Substitutions in a nanobody modelled against an entomopoxvirus N1R/p28-like protein

Target, the N1R/p28-like protein of Entomopoxvirinae (possibly a single domain): MRIENINEDFTKSDLKYSIITFVSSDFIMCKDTFLMYIKKKYNSIKELKKQKKKSGEVAYINKNNKYIFYIIIADYIENNVNILNILKAICDLKKLIEYLKITDIMSSRLHINNVYKDTKIIYDYFKEIMPDNLNLYLLS

Starting binder, a 116-residue nanobody: QVQLVESGGGLVQPRGSLRLSCAASGFTFSGYFASWYRQAPGKEREMVSTILQSGKTINYSDSVKGRFTISRDNAKNTVYLHMNSLKPEDTAVYYCNAFYGKREPWGQGTQVTVSS

A model of the two together, with the target as the first chain:
Amino acid sequence: MRIENINEDFTKSDLKYSIITFVSSDFIMCKDTFLMYIKKKYNSIKELKKQKKKSGEVAYINKNNKYIFYIIIADYIENNVNILNILKAICDLKKLIEYLKITDIMSSRLHINNVYKDTKIIYDYFKEIMPDNLNLYLLS
Amino acid sequence: QVQLVESGGGLVQPRGSLRLSCAASGFTFSGYFASWYRQAPGKEREMVSTILQSGKTINYSDSVKGRFTISRDNAKNTVYLHMNSLKPEDTAVYYCNAFYGKREPWGQGTQVTVSS
């Protein structure tokens, strides 16, 4: 997999690729500007809640073969984030990426950097398990 | 048959060392991240250490950091836990676990007892 930093604000991007986000299963997003932007743009909370995904799993929506992935890392926004649940959810994402034959994904660099106290393990796990042809584009 | 088998537990004195092994069979172990958990009597099972598929990325709980070392040998389908500077509070049943996708096999556990 390749990870590329794009010097472009996510509010000004056309968001042309599938998107990954990190969330709690209660889908409370009010303290993360990227999550709030994605919530306003795609407005899918009812559909996501019907999927009944828990920490360690991935919920997603399909908008004309563009996928918005919601990587669930905690059951509630207040919970301490468990690294094992993050790693399990990333493993679930890999299965979806392979099944859906996705080659390009994007997210916010600041959003991912706020997921866990040690963000290096997040990027290292992506690099270890994701397909070699997968590209991740990180917006500002 | 998918199986994880722990070995190497036993009775050890404080400040002593033990090496746990977990042998995997019936699946391609190199495709899984692996973890050691432990459960002391009357307590919940807790994560001790996790090692990713390549063996290069490792995480430790704060209670064992600097004392325990996790490693894996994918050619032998085995994960190890080297435990140094053992304390009575390390007394527990130690479980091996692997995870990939929806698959999460567990071992039967091996008892580690650190005499007080």

The site is mainly helical, with hydrophobic target residues L84, L87, C91, I121 and Y125 alongside charged K88, D124 and E128. Initially, binder F33 in CDR1 lies against L87 and Y125, and framework residues Y37 and M47 meet L84. CDR2 covers L84, I121, D124, Y125 and E128, while CDR3 reaches K88 and C91. Numbering is sequential along each chain, rather than by an antibody scheme, and all substitutions are in the binder. Every structure and outcome here comes from computation, not measurement.

The F99L, G101F and E104L candidate is compared with the starting design, and its predicted binding is far worse. No reliable pose emerges for this altered CDR3. Originally, F99 rests on target K88 and C91, G101 grazes C91 and K95, and E104 forms a salt bridge with K88. Leucine cannot supply that charge pair, though any of the substitutions may contribute.

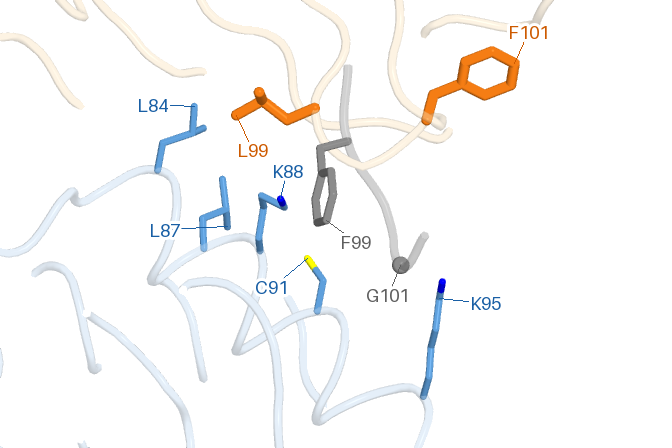
F99L and G101F near target L87, K88, C91 and K95, with old side chains gray, new ones orange and target residues blue. The close-ups each come from a single predicted structure, whose polar contacts are dashed; a bond that most other predictions lack is treated as absent in the text.

The binder is altered by L52F and S54T in CDR2, and its modelled grip loosens. L52 normally sits against target Y125 and E128, and S54 hydrogen-bonds to E128. The variant's placement is uncertain, but the added bulk may fit this patch poorly.

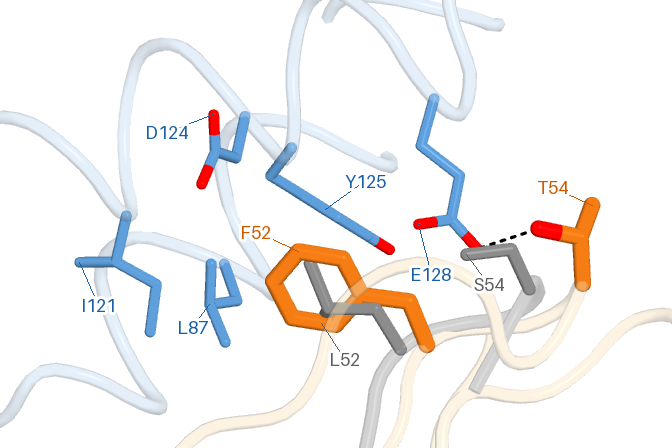
L52F and S54T beside target Y125 and E128.

In simulations, the Q53K and N59V candidate in CDR2 binds far more favorably than the running best. Q53 hydrogen-bonds through its backbone to target E128, whereas K53 packs against E128 and bonds to its backbone. V59 retains the contact with target I121 and adds D118. The pose shifts, bringing binder Y37 to target N82, M47 to I83 and L52 to I121. Valine plausibly suits the nonpolar I121, and lysine the acidic surroundings. Both are carried forward.

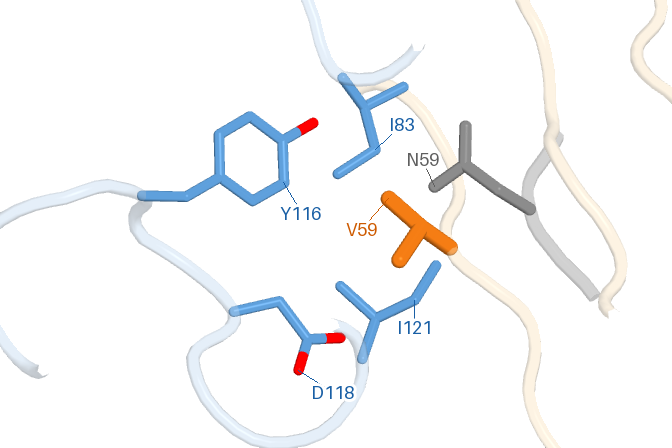
N59V among target I83, Y116, D118 and I121.

With F33A in CDR1 and Y100D and K102R in CDR3, predicted binding outperforms the running best. A33 gives up the ring's packing on target L84, L87 and Y125, only brushing L87, but binder F99 now reaches L84 and L87, and E104 reaches L84. Position 100 makes no lasting contact in either form. R102 also makes none, whereas K102 lies near target K95, so relief of repulsion may help. All three are carried forward.

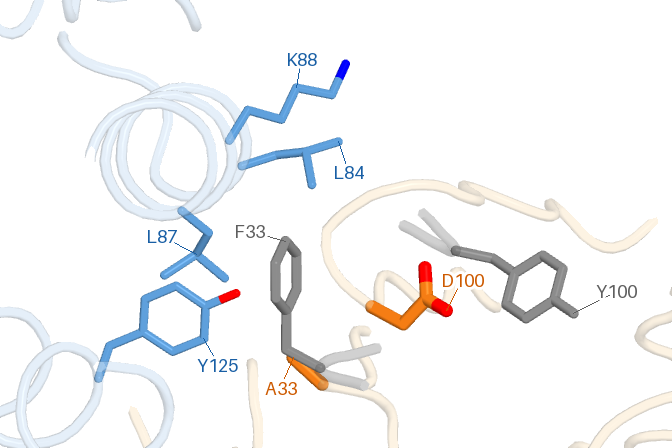
F33A and Y100D, with target L84, L87, K88 and Y125.

The next change is K53G and T57P in CDR2 with F99Y in CDR3. The computed outcome is a large decline, with no dependable pose. Glycine removes the side chain lying on target E128, proline cannot reproduce the T57 hydrogen bond to D124, and tyrosine adds a hydroxyl to a ring seated among L84, L87, K88 and C91. Each could be costly.

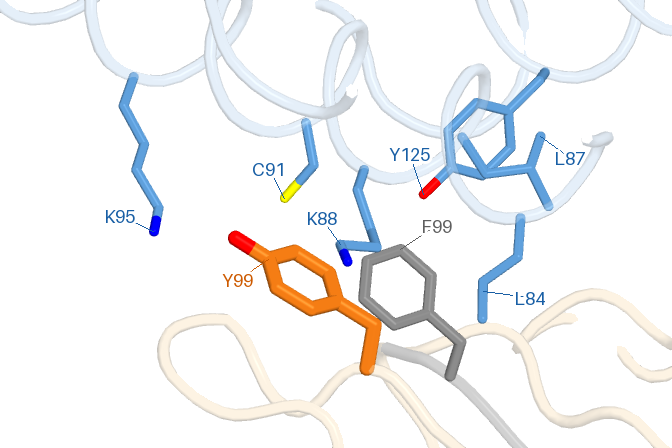
F99Y near target L84, L87, K88 and C91.

A candidate with T50S and I58P in CDR2 and F99I in CDR3 is judged about equivalent to the running best in predicted binding. Its pose, however, is different. Position 50 trades glancing contact with target I83 and I121 for packing and a backbone hydrogen bond at Y125, and position 58 skims Y125 instead of D118. I99 meets L87, Y125 and I129, leaving L84, K88 and C91. The tie therefore says little about isoleucine in the earlier pose, and nothing is retained.

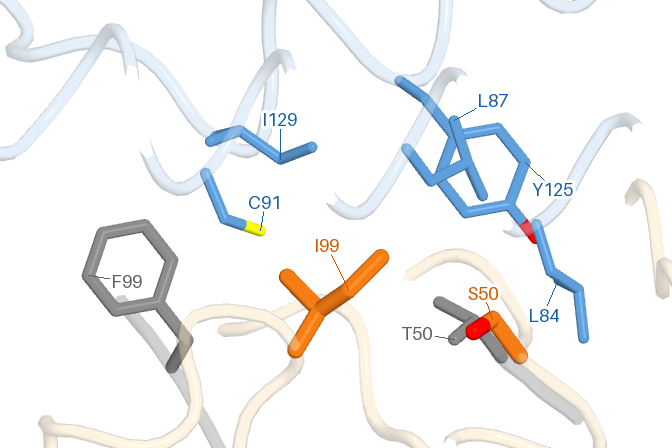
F99I and T50S near target L87, Y125 and I129, with the old binder laid onto the new pose.

L52W and F99Y are introduced together, and the modelled grip is greatly loosened. In the running best, L52 nestles among target I121, D124, Y125 and E128, while F99 covers the L84 to C91 stretch. The variant finds no convincing placement, perhaps because these positions have little room for larger side chains.

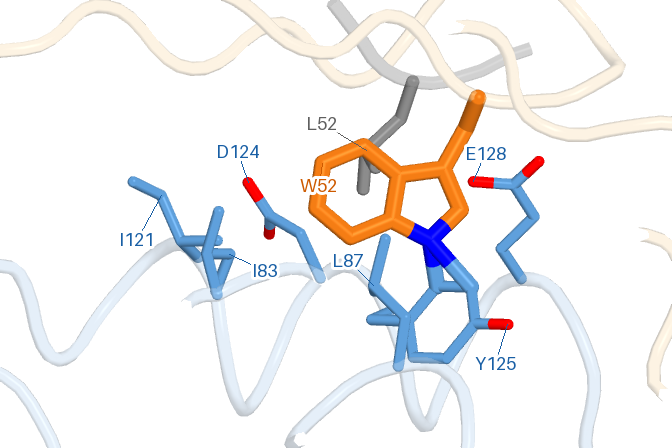
L52W among target I121, D124, Y125 and E128.

In simulations, L52W, K53D and I58S together bind far less favorably than the running best. The pose is unresolved. Tryptophan again replaces the well-packed leucine, now with F99 intact, and aspartate puts negative charge where K53 meets target E128. Crowding and repulsion are both plausible, while I58 has only a marginal contact with D118 to lose.

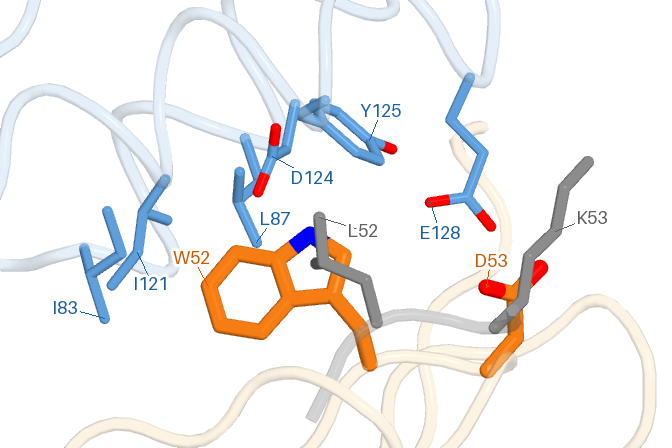
L52W and K53D near target I121, D124, Y125 and E128.

Predicted binding of the CDR3 candidate F99I, G101S and E104D falls far below the running best. In a shifted pose, I99 keeps target L87 and C91 but loses L84 and K88, and S101 only grazes K95. D104 loses both the K88 salt bridge and the packing on L84, suggesting that aspartate is too short despite its matching charge. Binder S54 gains a hydrogen bond to E128, apparently without compensating.

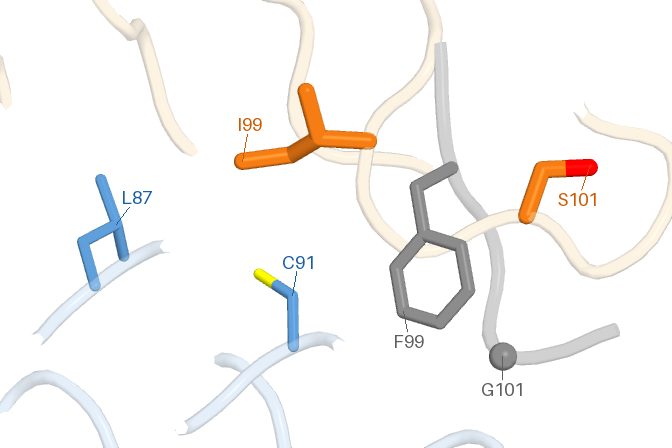
F99I and G101S near target L87 and C91, with the old binder laid onto the new pose.

The binder receives K53N in CDR2 with N97H and F99L in CDR3, and the computed outcome is a decline. N53 trades packing on target E128 for a backbone hydrogen bond, and binder S54 also bonds to E128. H97 sits more fully on L84 than asparagine does, but L99 loses L84 and C91. Binder V59 leaves D118, E104 leaves L84, and R102 approaches the like-charged K95. These costs appear to outweigh the gains.

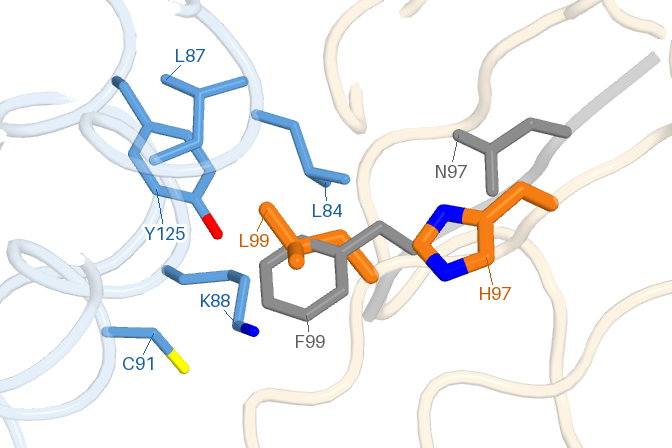
F99L and N97H near target L84, L87, K88 and C91.

The L52A, V59D and N97I candidate is judged far worse in predicted binding. A52 merely skims target Y125 and E128, abandoning I121 and D124. D59 hydrogen-bonds to Y116 but brings negative charge close to D118, and binder T57 loses its bond to D124 while gaining contact with Y125. Position 97 still only brushes L84. Reduced packing and repulsion are likely contributors.

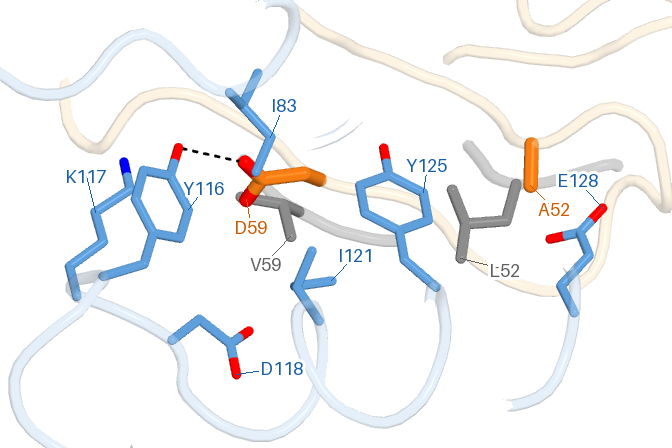
V59D and L52A near target Y116, D118, I121, Y125 and E128.

With A33T, T57I and N97K, the modelled grip loosens sharply and the complex has no trustworthy pose. Isoleucine lacks the hydroxyl with which T57 can bond to target D124. Positions 33 and 97 lightly touch L87 and L84 in the running best, so the variant may also bring unwelcome polarity and charge to these leucines.

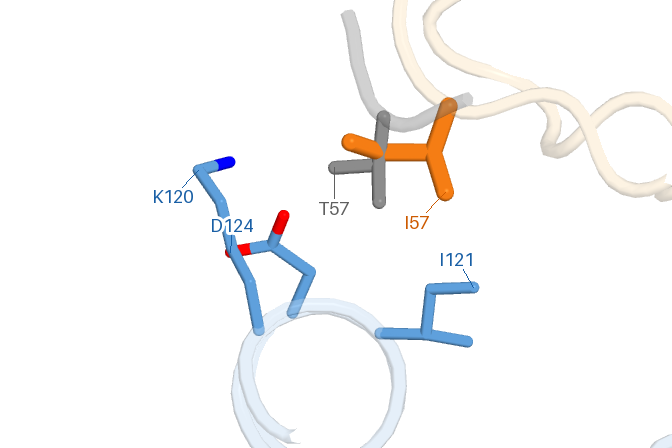
T57I beside target K120, I121 and D124.

In simulations, G101I with E104R binds far less favorably than the running best. Arginine reverses the charge that pairs with target K88, and isoleucine adds a branched side chain where glycine passes close to C91 and K95. Repulsion and crowding are reasonable inferences, although the variant's pose is uncertain.

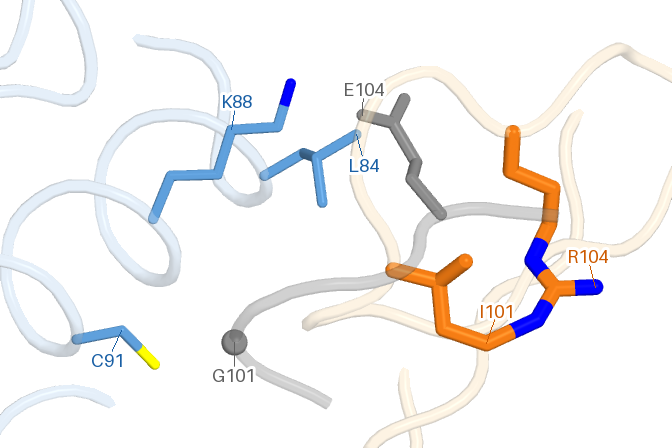
E104R and G101I near target L84, K88 and C91, with the variant laid onto the earlier design's pose.

Predicted binding with T50Y, I58S and G101R substantially underperforms the running best. The original residues make only light contacts: T50 with target I83 and I121, I58 with D118, and G101 with C91 and K95. No reliable pose is found. Tyrosine may need too much space, and arginine may be unwelcome near target K94 and K95.

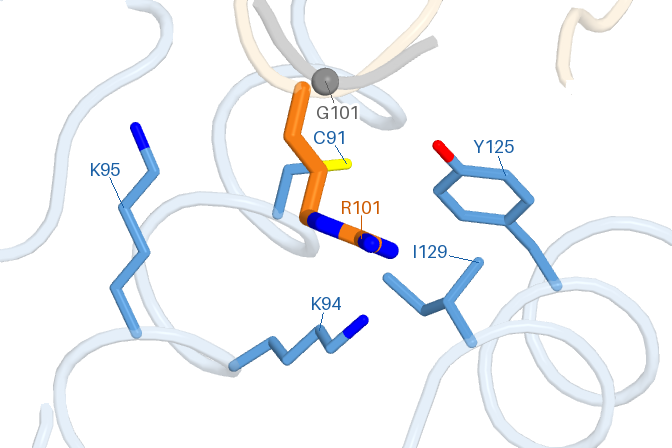
G101R near target C91, K94 and K95, with the variant laid onto the earlier design's pose.

G31I and A33F are made in CDR1, with N97M in CDR3, and the computed outcome is an improvement. The restored F33 covers target L84, L87 and Y125, which alanine leaves largely untouched. Binder Y32 gains C91 and I129, and S54 bonds to E128, while F99 withdraws from L84 and L87 and K53 stops packing on E128. I31 makes no persistent contact and M97, like asparagine, only grazes L84. Broader aromatic packing may help, although an earlier gain accompanied removal of this same ring. All three are carried forward.

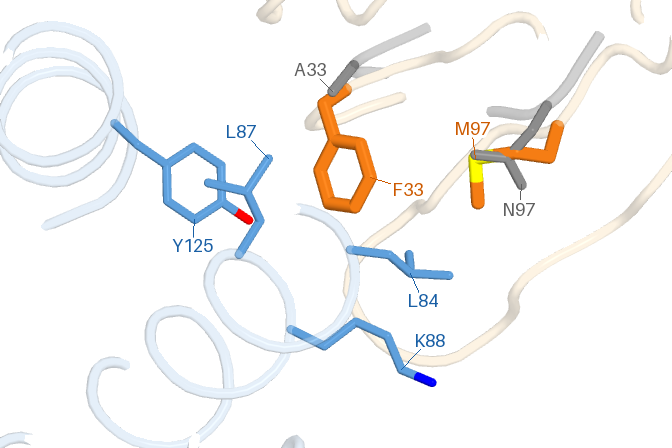
A33F and N97M near target L84, L87, K88 and Y125.

The CDR1 candidate Y32W and F33K is judged far worse than the running best in predicted binding, and lacks a credible pose. Y32 ordinarily fits against target C91, Y125 and I129, where tryptophan may be too large. Lysine replaces the ring lying on L84, L87 and Y125, probably a poor setting for a charge.

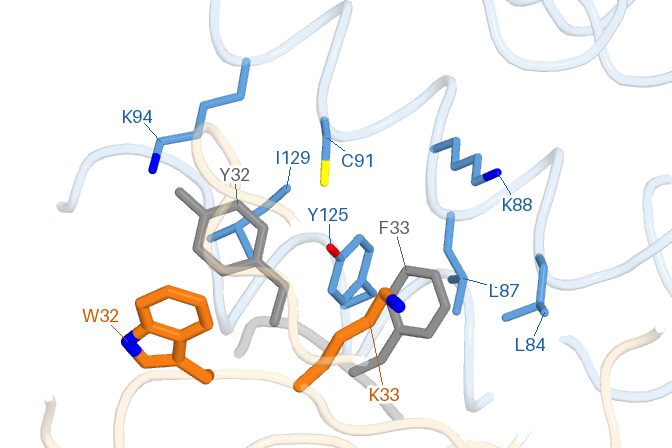
F33K and Y32W near target L84, L87, C91, Y125 and I129.

The binder is altered by V59Y, G101E and R102E, and its modelled grip is much weakened. Y59 leaves target D118 and I121 for I83 and Y116, hydrogen-bonding to the latter. E101 keeps glycine's backbone bond to K95, packs on C91 and K95, and forms a salt bridge with K94, while position 102 still only skims K95. Binder K53 regains E128 packing, but Y32 loses C91 and E104 loses L84. With so much gained, the contacts do not readily explain the decline.

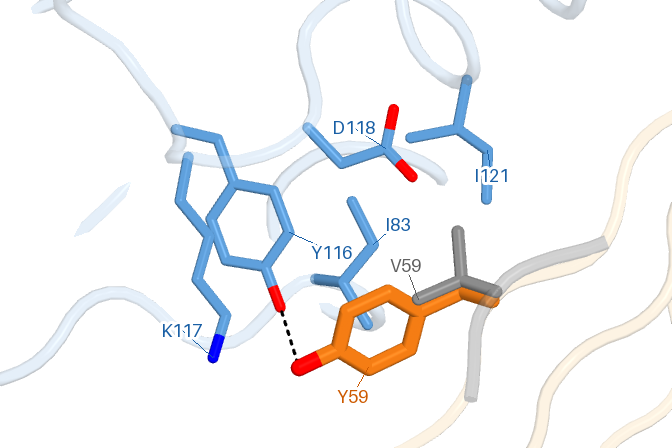
V59Y among target I83, Y116, D118 and I121.

In simulations, A34M, L52F and M97N together bind far less favorably than the running best. A34 in CDR1 has no steady target contact and M97 only brushes L84. The variant cannot be placed with confidence, but a ring at position 52 may again disturb the fit against target I121, D124, Y125 and E128.

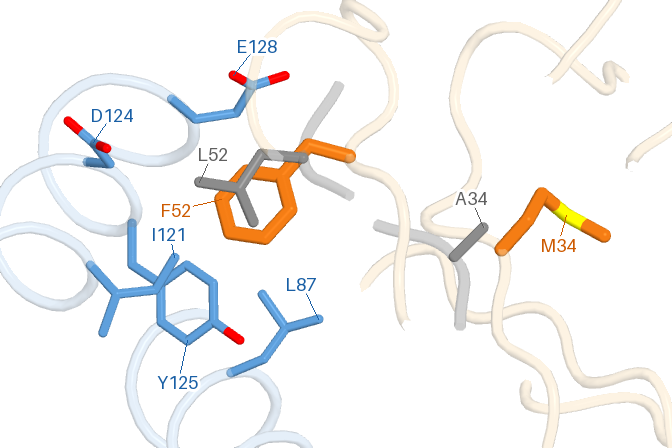
L52F and A34M, with target I121, D124, Y125 and E128.

The best design overall carries G31I, Q53K, N59V, N97M, Y100D and K102R, with F33 restored. Its interface is confidently modelled, and its predicted binding is far better than at the start.

Final binder: QVQLVESGGGLVQPRGSLRLSCAASGFTFSIYFASWYRQAPGKEREMVSTILKSGKTIVYSDSVKGRFTISRDNAKNTVYLHMNSLKPEDTAVYYCMAFDGRREPWGQGTQVTVSS

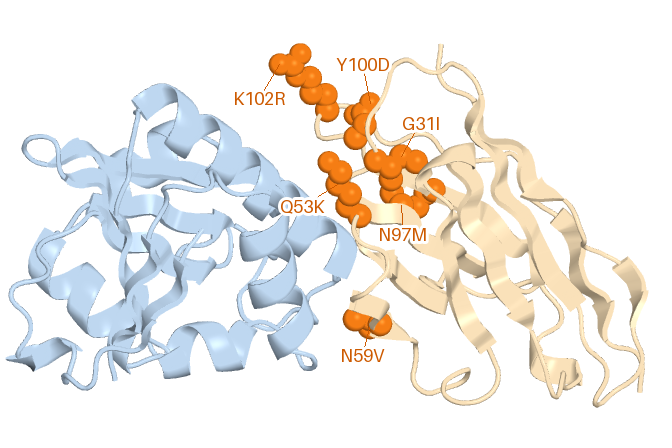
The final complex, with the target pale blue, the binder pale orange and side chains that differ from the start as orange spheres.

For this target, the predictions favor nonpolar packing bordered by matched polar contacts, although the substitutions come in groups and individual effects remain inferred. Binder Y32, F33 and F99 supply aromatic rings over target L84, L87, K88, C91, Y125 and I129, and framework M47 meets I83. Alanine at position 33 is also accommodated when F99 covers the leucines. In CDR2, the favored residues are a medium-sized leucine at 52 between target I121 and E128, and a compact valine at 59 on I121. K53 and S54 hydrogen-bond to target E128, and T57 to D124. In CDR3, glycine is favored at 101 beside target K95, and 104 appears to need the charge and reach of glutamate to pair with K88.

The predictions disfavor candidates with rings or alanine at 52, a side chain at 101, tyrosine at 99, or no hydroxyl at 57. They likewise argue against negative charge at 53 or 59 near target E128 and D118, and positive charge at 33, 97 or 104 near L84, L87 and K88.